User: The target is a nuclear transport factor 2 family protein from a candidate division KSB1 bacterium.

Target sequence: MRRIILFAIIAFMPPSAGPAQMRGQAPSESSPQEQEVHDAFSRFADAYVKADTAVLTSLLADDYVHTNADGGVLDKTRWLAFAQTRHEDLQSGKARIDTYRNDDLRIRVYGNTAVVTGRNTTIGVRDGKAWKMNLRFTNVWVKREGRWQRVAFHDSNAAPQ

Starting nanobody: EVQLVESGGGLVQPGGSLTLSCAASGFTVSYFTMAWYRQAPGKKRELVAGILFNGNTNYMDSVKGRFTISRDNAKNSVYLQMNSLRAEDTAVYYCARFAGPFGLDEGWVNSWGQGTLVTVSS

Where is the binding site?

Expert: It spans a helical stretch from target T77 to D89, plus nearby strands and loops including L74, K94 and R126. Numbering runs sequentially along each chain, without an antibody scheme. All structures and outcomes here are computed, and none comes from an assay.

User: What consequence does R97->Q in the nanobody have for binding?

Expert: Predicted binding becomes far weaker. In CDR3, R97 forms a salt bridge with target E88, which neutral glutamine cannot preserve. That loss is the likely cause, though the variant cannot be reliably placed on the target.

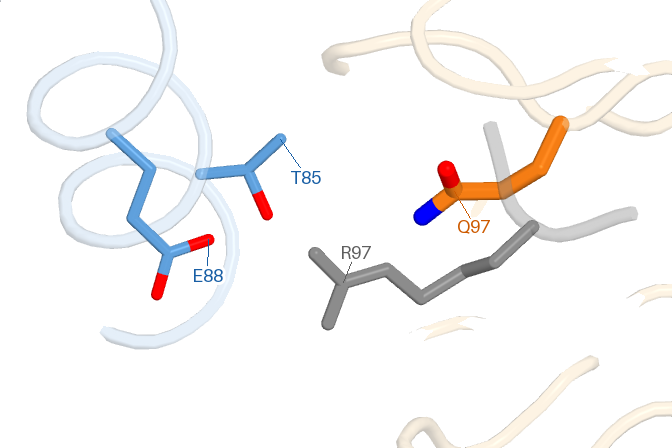
R97->Q beside target T85 and E88, with the old side chain gray, the new one orange and target residues blue. Each close-up shows one of several predicted models, with close polar atoms joined by dashes; only those that persist from model to model count as bonds in the text.

User: What outcome is predicted for W108->Y on complex formation?

Expert: Complex formation is predicted to be disfavoured. Both rings at this CDR3 position rest against target R126, but tryptophan's broader face may suit the arginine's flat, charged group better.

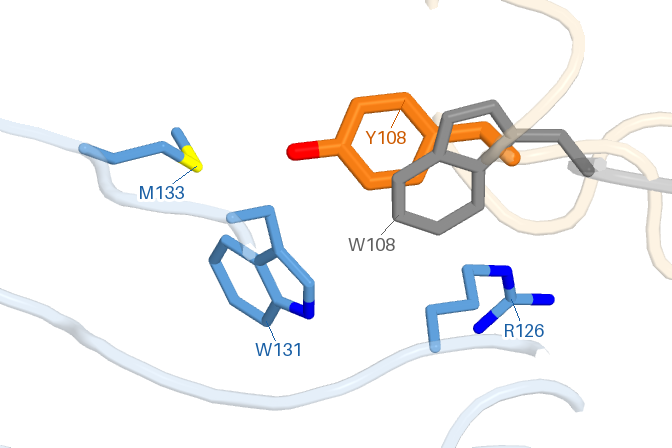
W108->Y with target R126, W131 and M133.

User: My colleague thinks N110->H has poorer predicted binding than the running best. Is that so?

Expert: Yes, the prediction agrees. N110 in CDR3 hydrogen-bonds to target D89 and lies against both D89 and K94. Histidine leaves the binding arrangement uncertain; its bulkier ring may fit this polar spot less well than a small amide.

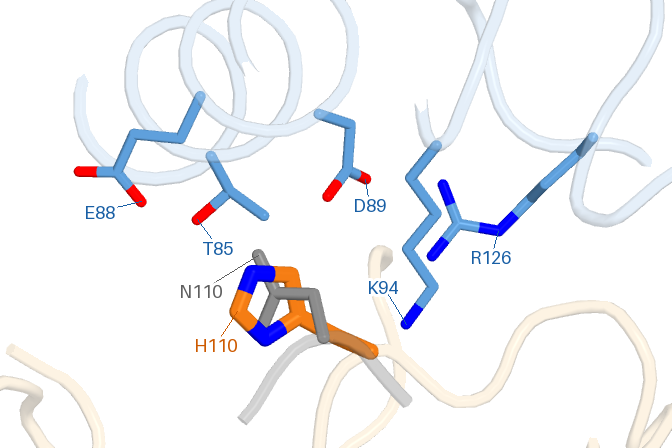
N110->H among target T85, E88, D89, K94 and R126.

User: Would the P101->K variant be expected to bind less well?

Expert: No, comparable binding is predicted. P101 in CDR3 sits against target F82, which lysine only grazes. Meanwhile binder G100 gains a backbone hydrogen bond to target T85, possibly offsetting the loss.

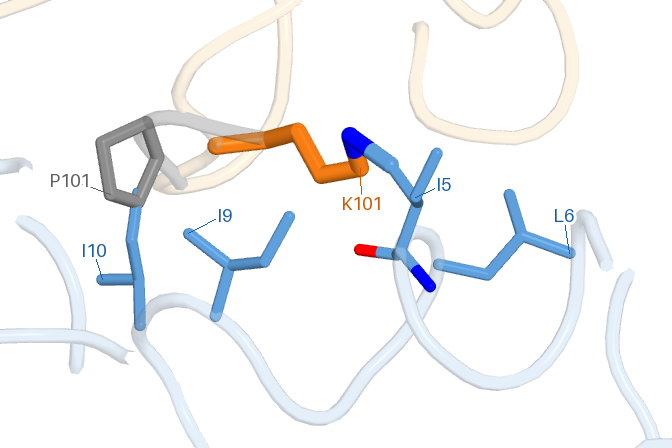
P101->K, with the old binder laid onto the new pose, near target I5, L6, I9 and I10.

User: Would swapping to the F32->I variant improve our hit?

Expert: No, a large setback is predicted. F32 in CDR1 covers target A81, F82 and T85 on the helix. No dependable pose emerges with isoleucine, whose shorter, branched side chain probably cannot cover the same patch.

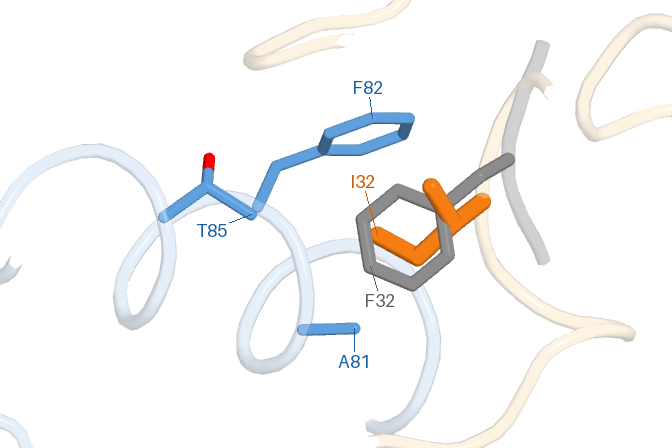
F32->I against target A81, F82 and T85.

User: What does A99->G do to binding?

Expert: Predicted binding is essentially unchanged. A99 in CDR3 only brushes target T85, D89 and R126. With glycine the pose shifts, its backbone hydrogen-bonds to target T85, and binder N110 also meets that threonine. Added flexibility may cancel these gains.

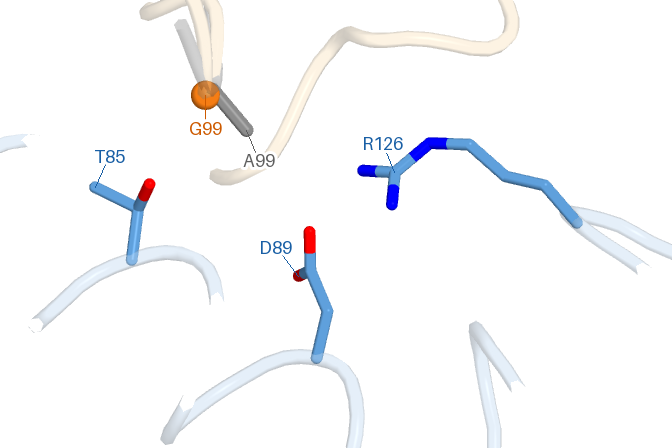
A99->G near target T85, D89 and R126.

User: How should F102->Y affect complex formation?

Expert: It is predicted to leave it about the same. F102 in CDR3 has no consistent target contact here, whereas tyrosine lies against target D70 and G72. The extra contact brings no evident benefit.

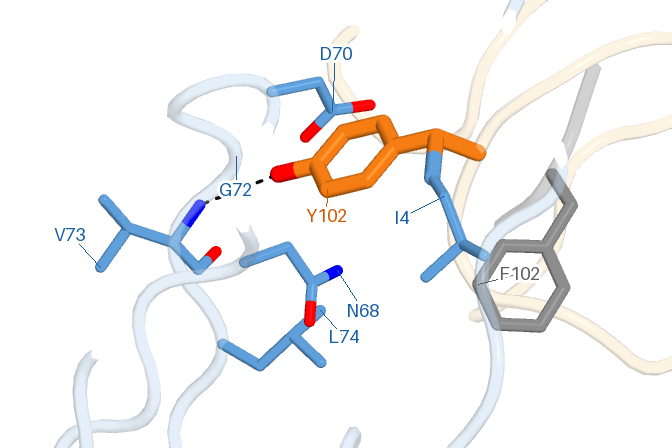
F102->Y with target N68, D70, G72, V73 and L74.

User: Is my colleague correct that G107->D has poorer predicted binding?

Expert: No, modelled binding is comparable. This CDR3 position keeps its backbone hydrogen bond to target R126, and aspartate adds a salt bridge with target K129. The cost of drawing both charges away from water may absorb that gain.

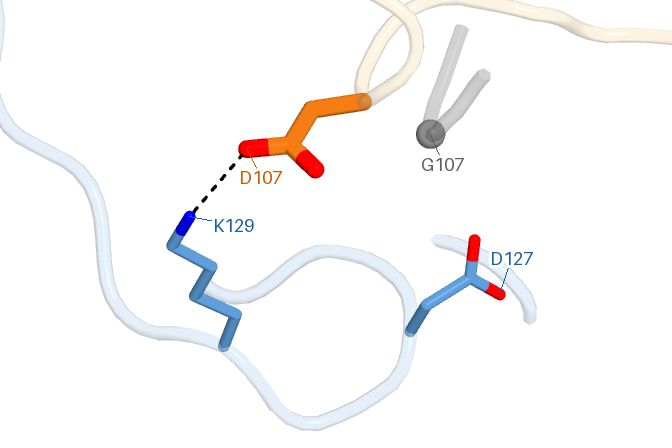
G107->D beside target D127 and K129.

User: Is weaker binding expected from F32->R?

Expert: Yes, far weaker binding is expected. The ring lying on target A81, F82 and T85 is gone, and the variant has no trustworthy placement. A flexible, charged chain seems a poor match for this mostly nonpolar patch. Since isoleucine also fares badly, ring shape probably matters as well as hydrophobicity.

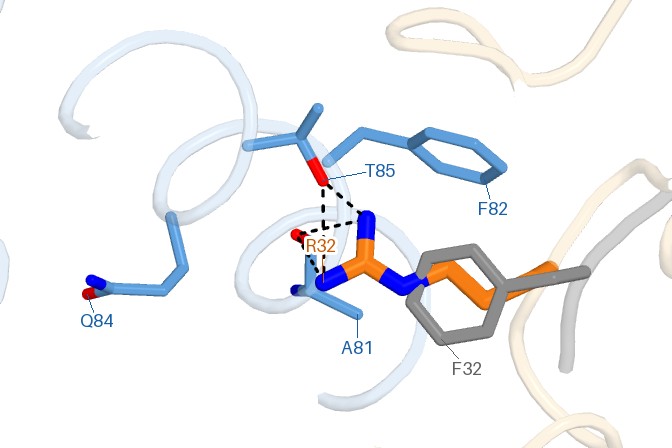
F32->R with target A81, F82, Q84 and T85.

User: Would moving to G100->Q improve our hit?

Expert: Yes, an improvement is predicted, and this variant replaces the start as the running best. G100 in CDR3 skims target F82 and T85, while glutamine reaches target L6, near the N-terminus. The added contact may help, as may a backbone less flexible than glycine's.

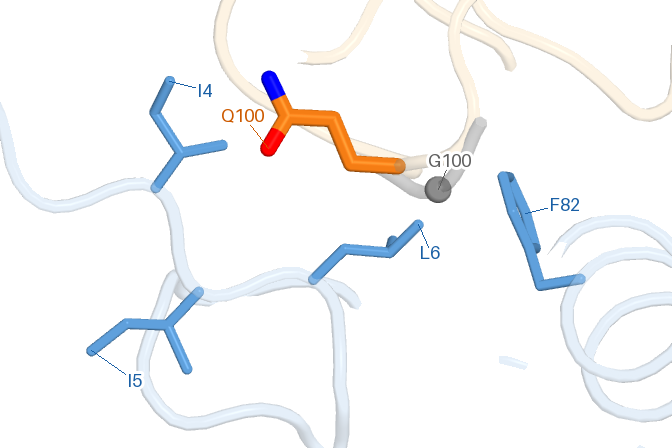
G100->Q near target I4, I5, L6 and F82.

User: With Q100 in place, what consequence does G107->W have?

Expert: Essentially none for predicted binding. The backbone hydrogen bond to target R126 persists, and tryptophan adds packing against target R126 and W131. Glycine, aspartate and tryptophan fare alike, suggesting that the backbone does the work here.

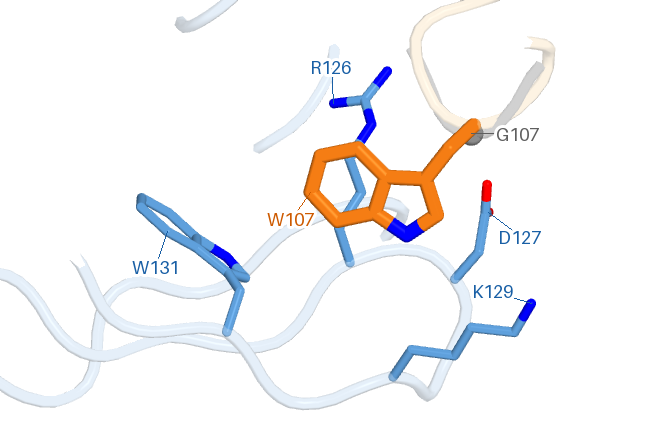
G107->W with target R126, D127, K129 and W131.

User: What is the prediction for complex formation with T33->P?

Expert: It is predicted to be favoured, so P33 joins Q100 in the running best. T33 in CDR1 makes no lasting target contact, but proline settles against target F82, and binder F102 gains contact with target N68. Proline's nonpolar ring plausibly suits the aromatic surface and may also steady the loop.

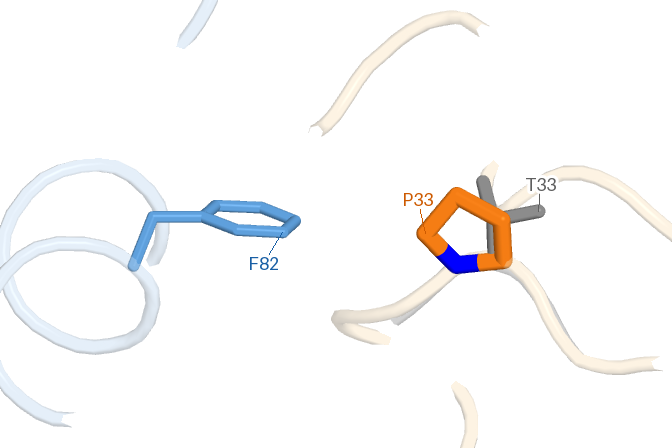
T33->P beside target F82.

User: My colleague suspects F98->H has poorer predicted binding than this running best. Do you agree?

Expert: No, computed binding is comparable, and F98 stays. Either ring at this CDR3 position makes only glancing contact with target F82, which may be why the added polarity matters little.

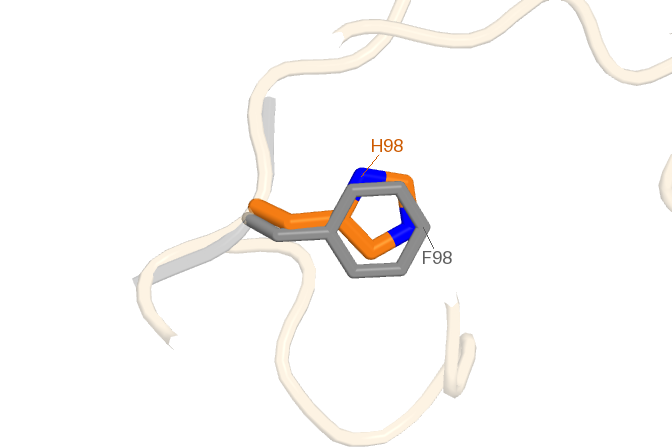
F98->H, with no target residue close enough to be drawn.

User: Is the F53->L variant predicted to bind less well?

Expert: No, better binding is expected, and L53 is carried forward with P33 and Q100. In CDR2, F53 leans on target L74 and R78, whereas leucine meets target F82. The smaller hydrophobic side chain may fit more comfortably beside that ring, which binder P33 also touches.

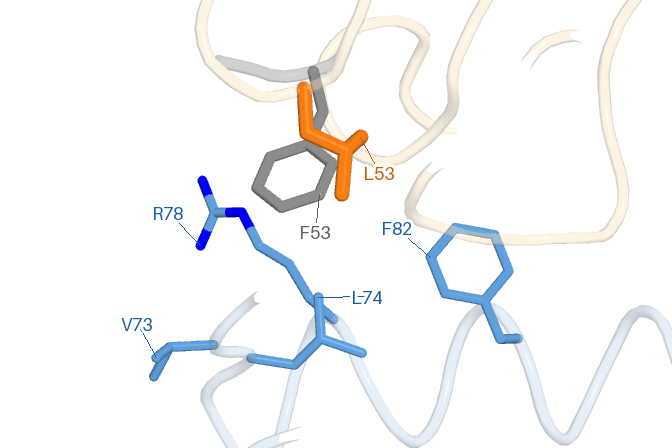
F53->L among target V73, L74, R78 and F82.

User: Would swapping the running best for its P101->I variant be an improvement?

Expert: No, it is a large predicted setback. Binder P101 now rests on target L74 and F82. Isoleucine keeps both and adds target N68, but neighbouring binder F102 loses its contacts with target N68, G72 and L74. Proline may shape CDR3 so that F102 lies flat there. Lysine is tolerated in the starting design, perhaps because F102 is not engaged in it.

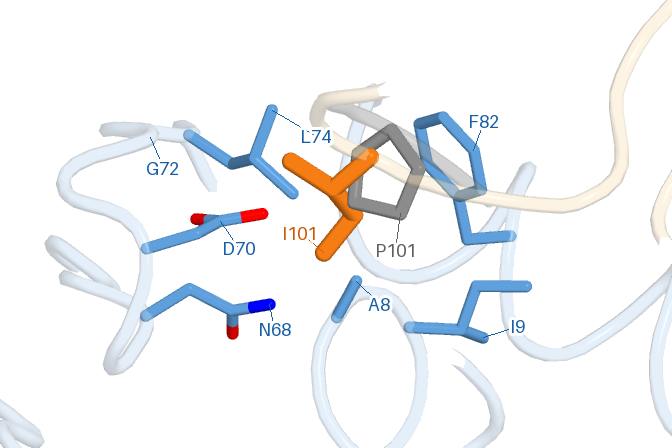
P101->I with target N68, D70, G72, L74 and F82.

User: Which design is best overall, and what does this target want from a binder?

Expert: The best carries T33->P, F53->L and G100->Q. Its predicted binding is far better than the start's, with a confidently modelled interface.

Final sequence: EVQLVESGGGLVQPGGSLTLSCAASGFTVSYFPMAWYRQAPGKKRELVAGILLNGNTNYMDSVKGRFTISRDNAKNSVYLQMNSLRAEDTAVYYCARFAQPFGLDEGWVNSWGQGTLVTVSS

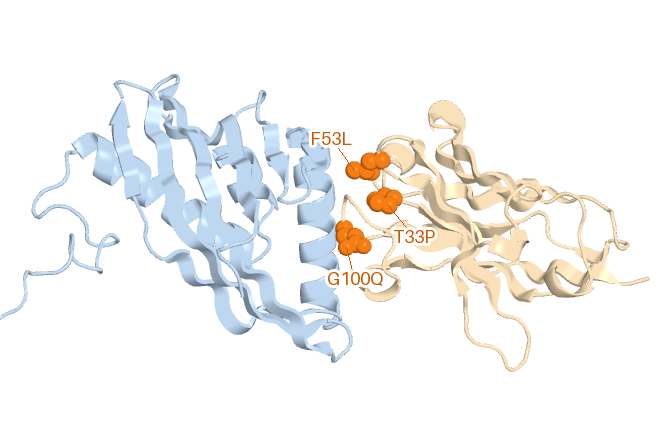
The whole final complex, with the target pale blue, the binder pale orange and side chains that differ from the start as orange spheres.

The predictions favour close, nonpolar packing around target F82: an aromatic ring at binder position 32, proline at 33, leucine at 53 and proline at 101. Beside these, binder F102 spreads over target N68, D70 and G72 to L74. Glutamine is preferred to glycine at 100, though its contact with target L6 is not among the final contacts, so the reason remains uncertain.

On the polar side, they favour binder R97 pairing with target E88, the small amide of N110 hydrogen-bonding to target E88 and D89, and the broad ring of W108 against target R126. The backbones of binder G107 and V109 add hydrogen bonds to target R126 and K94, respectively.

The changes to avoid, by these predictions, are isoleucine or arginine at 32, glutamine at 97, isoleucine at 101, tyrosine at 108 and histidine at 110. Those tried at 98, 99, 102 and 107 are tolerated but bring no predicted gain, even when they add contacts.